# Interface mutations in a minibinder against a Leeuwenhoekiella DUF6876 protein

Target, a DUF6876 domain-containing protein from Leeuwenhoekiella: MENSNINLSQNLKQFCGSEVVYTLPLFNYKYTEGVHYLAEKAACYWMLTDIGAVVRRFRAKHGFIVTLFRRYSEAEQQRNQHEAAISYGDGNGITLFEQQYTVTDFPLDELRLFFVDDTLMLPNEY

Starting minibinder, 76 residues: DRLIDLFHEAYLEFTEEHEGLSIPGGNEALASEAFVDVARDTLVENGIPEEEALRLARELQRILVAILAGNFEDLN

Predicted complex (target, then binder):
Amino acid sequence: MENSNINLSQNLKQFCGSEVVYTLPLFNYKYTEGVHYLAEKAACYWMLTDIGAVVRRFRAKHGFIVTLFRRYSEAEQQRNQHEAAISYGDGNGITLFEQQYTVTDFPLDELRLFFVDDTLMLPNEY
Amino acid sequence: DRLIDLFHEAYLEFTEEHEGLSIPGGNEALASEAFVDVARDTLVENGIPEEEALRLARELQRILVAILAGNFEDLN
């Protein structure tokens, strides 16, 4: 389990650009090889659908959206009564939206993705 | 597509009502009749007749469930 999470984090850093682009049906946006790898290895298609619903609300006015998944510290969890959140920012310090999760099995404590040109990608693929 | 926009609004409304549903409970809630009801109501509020709205909500949910399972080759 711990070795799988370490390998996941390390393998995500190896994606530097994407020759293959996938389409998420119904949500009608594209995602890169790195995001596809993430979705398969972390079983996190729920994150892609959540992101898709939220960015659809904001993408007409924002050409660049940063998504940040963060697992709260124990102190933060006690205060917030949630385990994690995904925040959506404009890249300039403004938070556009935030969705909190009462419980999650996502294997990483932090994950940043970029949404640009209707495409969800890892930061190293930008 | 305006139907897709309405579906996404229903999706987001439903997840907000359930305080950010997460895995695994979130997938089960999105696959439930409760989500169909929210999606149907959203479509009806936007002018789609109820029988058509129910049919569309169920079809769109079927697609969503396939996506959540990572099994969506057949959707193309």

The target site centres on a helical face bearing Y45, W46, T49, D50, A53, R56 and R57, flanked by the hydrophobic stretch L24–F27 and a strand and loop spanning Q99–T104. The binder engages it mainly through helices 1 and 4, with further contacts from its loops and the start of helix 2.

All structures and binding outcomes here are computed rather than measured. Each variant is made from, and compared with, the working design, meaning the best binder so far. Mutations are always in the binder.

## E16→Y

E16, in helix 1, only grazes target R57 and F97. The E16→Y variant is predicted to bind less avidly than the starting design. The tyrosine rests against target F97, but binder I23 loses target W46, a trade that may be unfavourable. E16 stays.

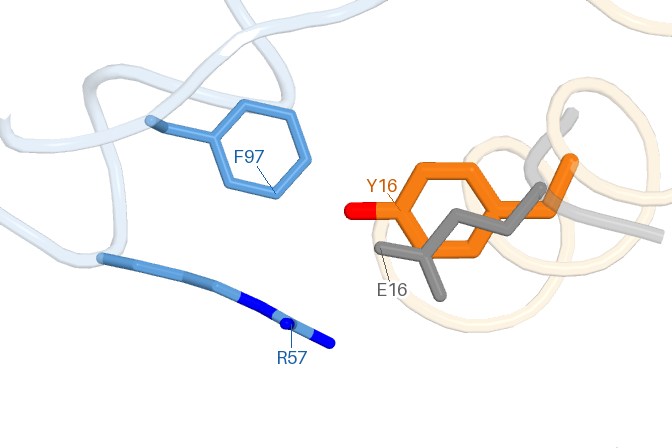
E16→Y beside target R57 and F97, with the old side chain gray, the new one orange and target residues blue. Here and below, any dashes link polar atoms that lie close in one sampled model; the text follows the consensus of the predictions, so the two can differ.

## H8→A

H8, in helix 1, lies against target F27, A53 and R56. The prediction for H8→A is greatly enhanced binding. Alanine keeps target F27 and A53, and binder I4 now reaches F27 too, although binder Y11 loses some hydrogen bonding. The polar histidine ring probably fits poorly between these hydrophobic residues and the arginine. H8→A enters the working design.

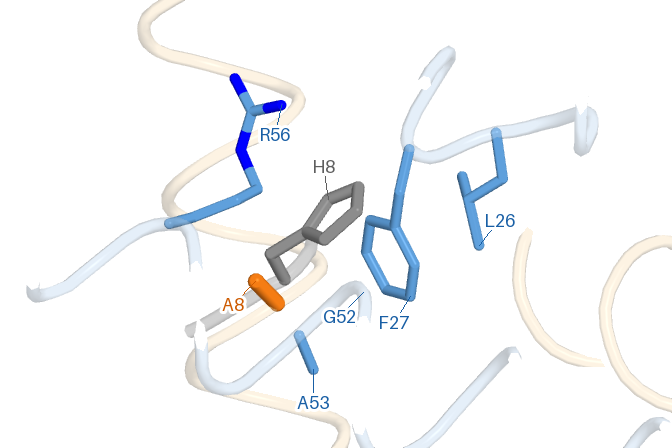
H8→A with target L26, F27, A53 and R56.

## T15→V

T15, in helix 1, hydrogen-bonds to target Q99. The modelled T15→V complex is about as tight as that of the working design. Valine, similar in shape but without a hydroxyl, only brushes target D50 and Q99. The lost bond appears dispensable, or is offset by one regained between binder Y11 and target T49. T15 is retained.

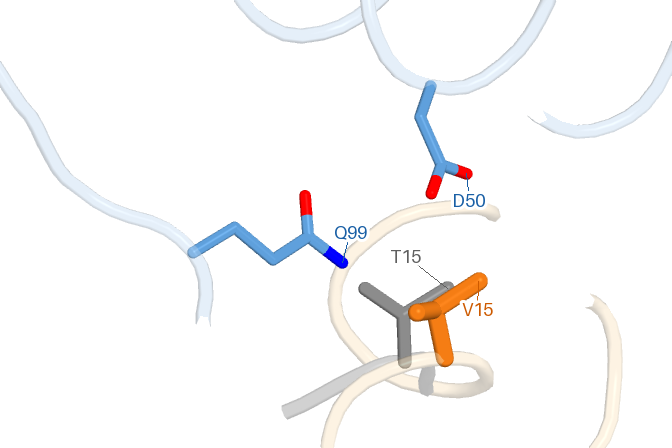
T15→V near target D50 and Q99.

## E9→Q + L12→Y

In helix 1, E9 forms a salt bridge with target R57, and L12 covers target A53 and V54. One would expect this variant to bind more weakly than the working design. Q9 makes no lasting contact, and Y12 meets target F97 instead of the helix. Losing either the charge pair or the aliphatic contact could be responsible; neither mutation is kept.

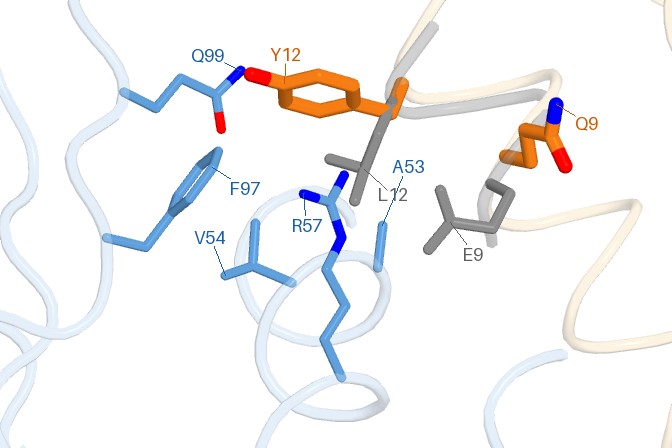
E9→Q + L12→Y with target A53, V54, R57 and F97.

## E19→D

E19, in the loop after helix 1, hydrogen-bonds to target T102. The computed verdict on E19→D is neutral for binding. The shorter acid sits against T102 and bonds to both its side chain and backbone, apparently an equivalent arrangement. The working design is unchanged.

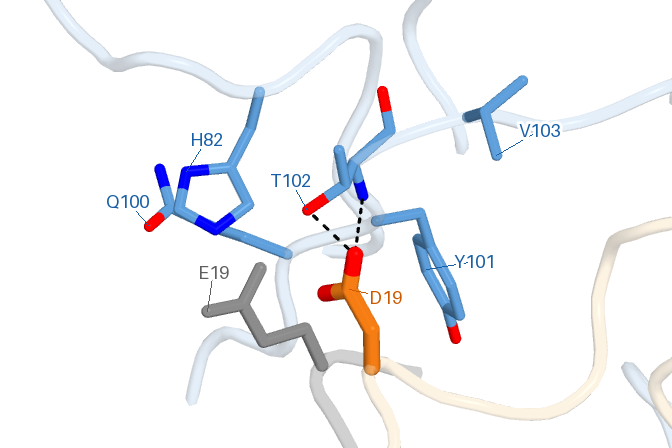
E19→D with target H82, Y101 and T102.

## L68→K

L68, in helix 4, rests on target W46 and T49. The L68→K variant is predicted to bind less avidly than the working design. Lysine keeps W46 but loses T49. Its flexible, charged side chain is probably a poor replacement for branched leucine on this largely nonpolar patch, and L68 stays.

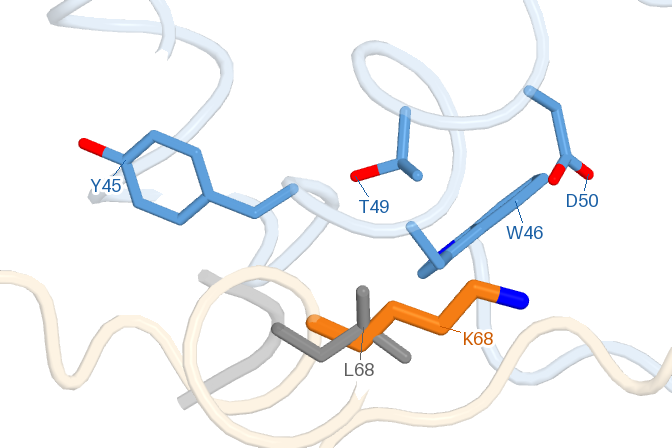
L68→K with target Y45, W46, T49 and D50.

## A8→F + T15→Q

A8 touches target F27 and A53, while T15 bonds to target Q99. The prediction for the pair is reduced binding. F8 adds target L26 and R56, and Q15 bonds to target D50, but binder I4 loses target F27 and R56. The ring may gain its contacts at the expense of I4, though the two mutations are not separated here. Both are dropped.

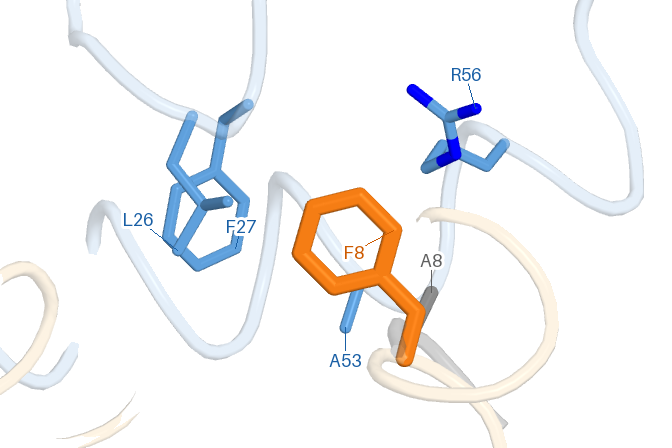
A8→F with target L26, F27, A53 and R56.

## A8→R

The methyl group of A8 sits against target F27 and A53. The modelled A8→R complex is far less tight than that of the working design. Arginine hydrogen-bonds to the backbone of target L26 and F27, but lies against target R56 and near R59, and binder I4 again loses contacts. Charge repulsion and crowding plausibly outweigh the new bonds. Alanine is retained.

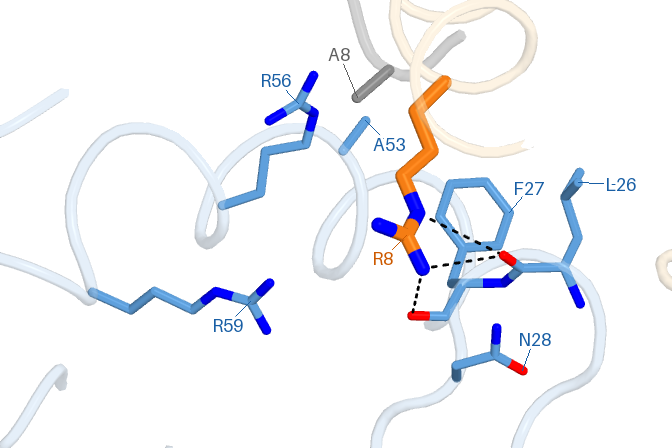
A8→R with target L26, F27, R56 and R59.

## I4→Q + I67→W

I4, in helix 1, contacts target F27 and R56; I67, in helix 4, contacts target P25. One would expect this variant to bind more weakly than the working design. Q4 keeps only F27. W67 spreads over target L24, P25, Y31, Y45 and L48 and bonds to T49, while binder L68 and F72 lose contacts. The indole may displace its neighbours, or position 4 may miss its hydrophobic side chain. Neither is adopted.

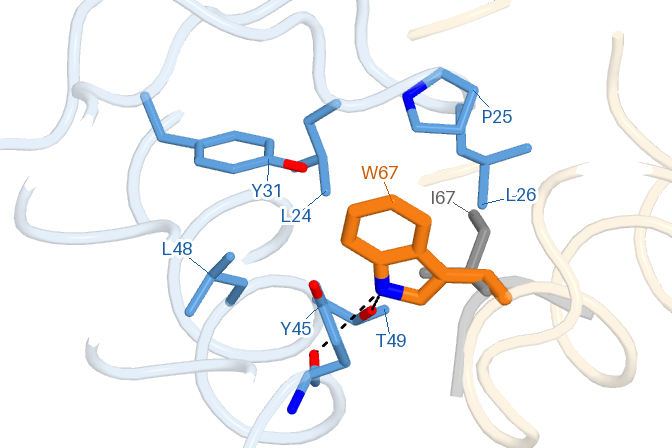
I67→W with target L24, P25, Y31, Y45, L48 and T49.

## F72→M

F72, in the loop after helix 4, leans on target P25 and Y45. F72→M is computed to be neutral for binding. Methionine reaches the same residues, suggesting that hydrophobic cover matters more here than an aromatic ring. F72 stays.

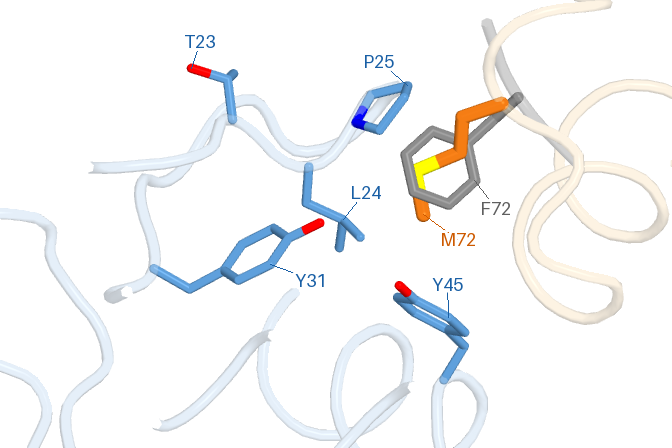
F72→M with target L24, P25 and Y45.

## Y11→H + I67→M

Y11, in helix 1, lies across target T49, D50 and A53 and hydrogen-bonds to D50; I67 touches target P25. The variant is predicted to bind far less avidly than the working design. H11 keeps the D50 bond but loses T49, M67 adds target L24, L26 and T49, and binder S22 releases target V103 and T104. Histidine may be too short to replace tyrosine, although methionine could share the blame. Both are discarded.

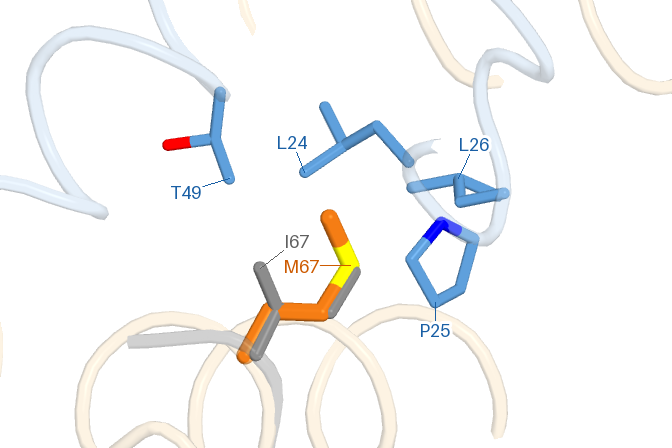
I67→M with target L24, P25, L26 and T49.

## S22→W

S22, in the loop before helix 2, touches target W46 and hydrogen-bonds to target T104 and the V103 backbone. The prediction for S22→W is essentially unchanged binding. Tryptophan lies against target W46, D50 and Y101 and bonds to D50, apparently exchanging one set of interactions for another of similar worth. Serine is kept.

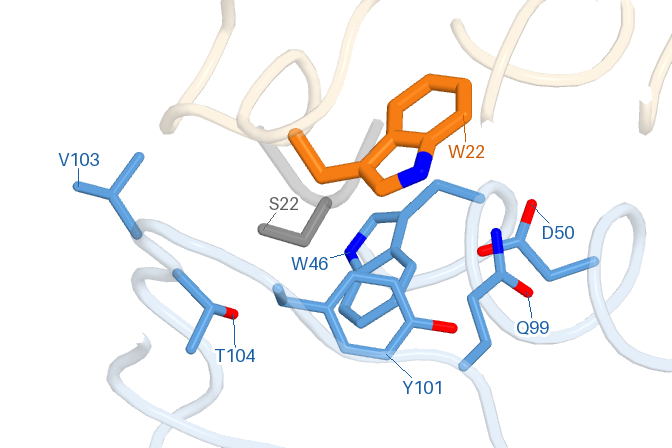
S22→W with target W46, D50, Y101, V103 and T104.

## A8→V + I67→L

A8 meets target F27 and A53, and I67 meets target P25. The modelled complex with this variant is much weaker than with the working design. V8 adds target R56, and L67 adds target L26, F27 and T49. However, binder I4 loses target F27, binder L12 loses target V54, and the E9 salt bridge breaks. Either mutation might unseat helix 1, and neither is carried forward.

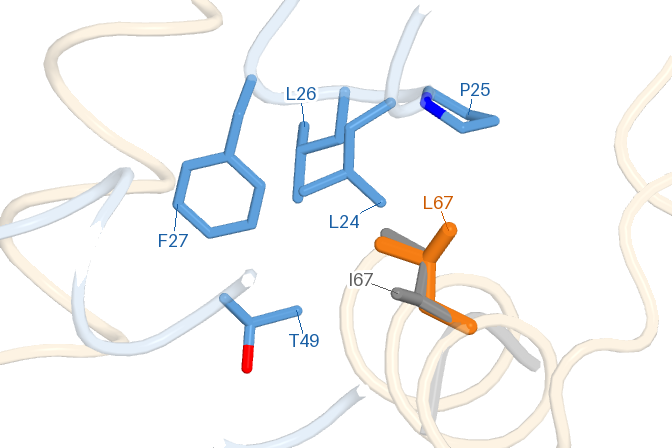
I67→L with target P25, L26, F27 and T49.

## E17→Q + E19→R

E17, in helix 1, has no persistent target contact, and E19 bonds to target T102. One would expect this variant to bind about as tightly as the working design. Q17 remains unengaged, and R19 merely skims target H82, Q100 and T102. Tolerance of a charge reversal suggests that the acid at position 19 contributes little. The pair is not adopted.

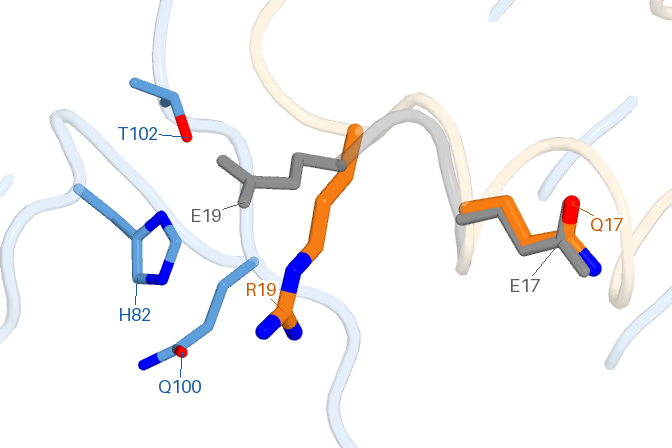
E17→Q + E19→R with target H82, Q100 and T102.

## E19→P

Here the loop residue E19, with its hydrogen bond to target T102, is replaced alone. The computed effect of E19→P on binding is neutral. Proline makes only glancing contact with target Q100, Y101 and T102, again implying that the side-chain bond is expendable. E19 remains.

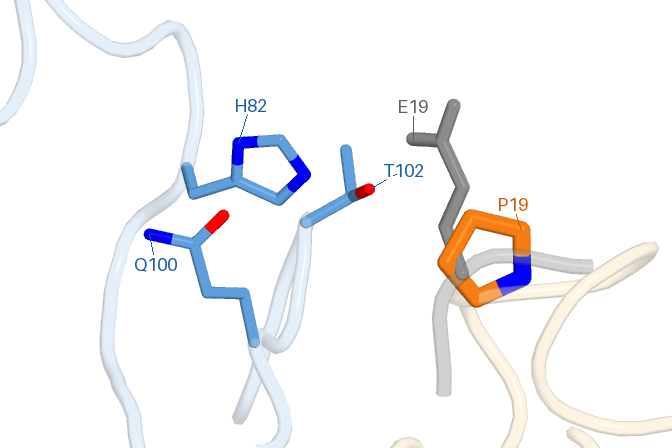
E19→P with target H82, Q100 and T102.

## L3→I + E17→Q

Neither L3 nor E17, both in helix 1, holds a stable contact with the target. The variant is predicted to bind more avidly than the working design. The new residues are equally unengaged, so direct contacts do not explain the gain. Binder I4 gains target L26, and binder F7 and Y11 gain target F27, perhaps through a subtle shift of the helix. Both mutations are carried forward, with neither credited alone.

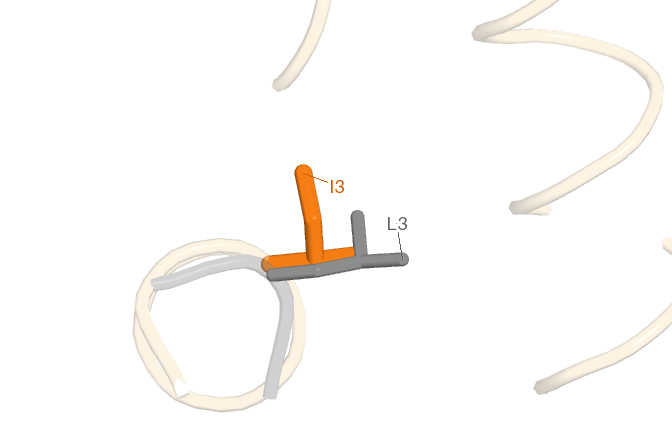
L3→I, with no target residue close enough to be drawn.

## G26→R

G26, in helix 2, has no side chain and no regular partner on the target. The modelled G26→R complex is tighter than that of the working design. Arginine forms a salt bridge with target D50, while binder E19 gains a hydrogen bond to target H82 and a backbone pairing with target T102. Charge complementarity is the likeliest reason for the gain. G26→R joins the working design.

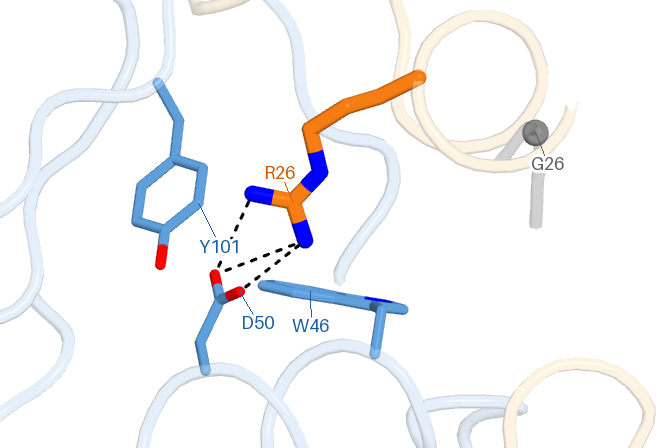
G26→R with target W46, D50 and Y101, the old binder superimposed on the new pose.

## A8→I

A8 still touches target F27 and A53 in the updated working design. One would expect the A8→I variant to bind about as tightly. Isoleucine adds target R56, while binder I4 loses target F27 and R56 and binder F7 loses F27. These changes may cancel, so a larger aliphatic residue seems tolerable, at least in this background. A8 is kept.

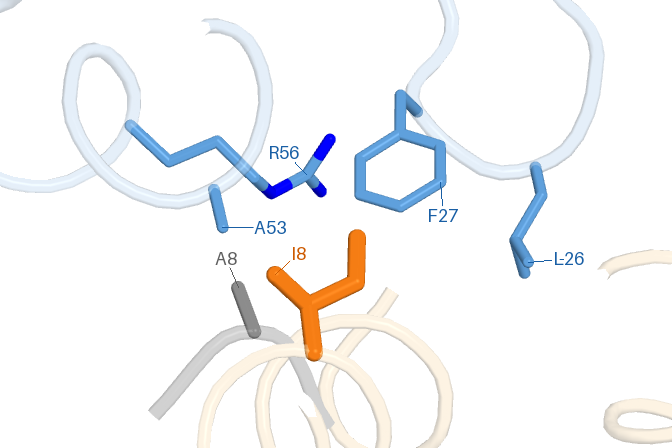
A8→I with target L26, F27, A53 and R56.

## E9→W + F72→I

E9 pairs with target R57, and F72 now covers target L24, P25 and Y45. The computed verdict on the pair is neutral for binding. W9 only grazes R57, I72 keeps P25 and Y45, and binder I67 also reaches target Y45. The salt bridge thus appears nonessential, although compensation between the mutations is possible. Neither is adopted.

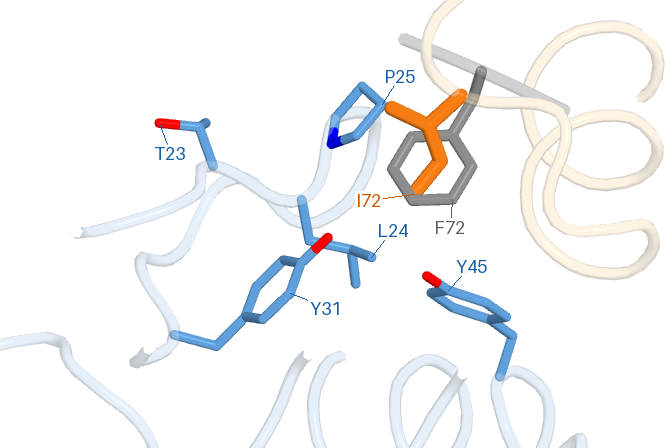
F72→I with target L24, P25 and Y45.

## L3→I + H8→A + E17→Q + G26→R

The best design of the series carries these four mutations. It is predicted to bind far better than the starting design, and its interface is modelled with confidence.

Final sequence: DRIIDLFAEAYLEFTEQHEGLSIPGRNEALASEAFVDVARDTLVENGIPEEEALRLARELQRILVAILAGNFEDLN

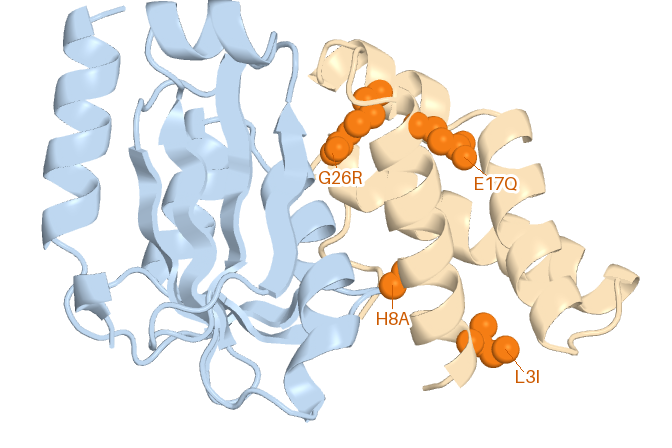
The final complex, with the target pale blue, the binder pale orange and side chains that differ from the start as orange spheres.

## What the target wants from a binder

The predictions favour a hydrophobic surface around target L24–F27, Y45, W46 and T49, supplied by binder I4, F7, L60, I63, L64, I67, L68 and F72. Position 72 accepts other nonpolar side chains, whereas lysine at 68 is disfavoured. Every variant replacing I4, Y11, L12 or I67 fares worse, though each carries two mutations. The safest choices are therefore aliphatic residues at 4 and 12, isoleucine at 67, and tyrosine at 11, where it hydrogen-bonds to target T49 and D50.

At binder position 8 the models favour alanine, tolerate isoleucine in the final background, and disfavour histidine and arginine. Positive charge is predicted to help at binder position 26, opposite target D50, and is best avoided beside target R56 and R59. Binder positions 15, 19 and 22 are comparatively permissive. Extra contacts from a larger side chain are no guarantee of better predicted binding, especially when neighbouring residues lose theirs.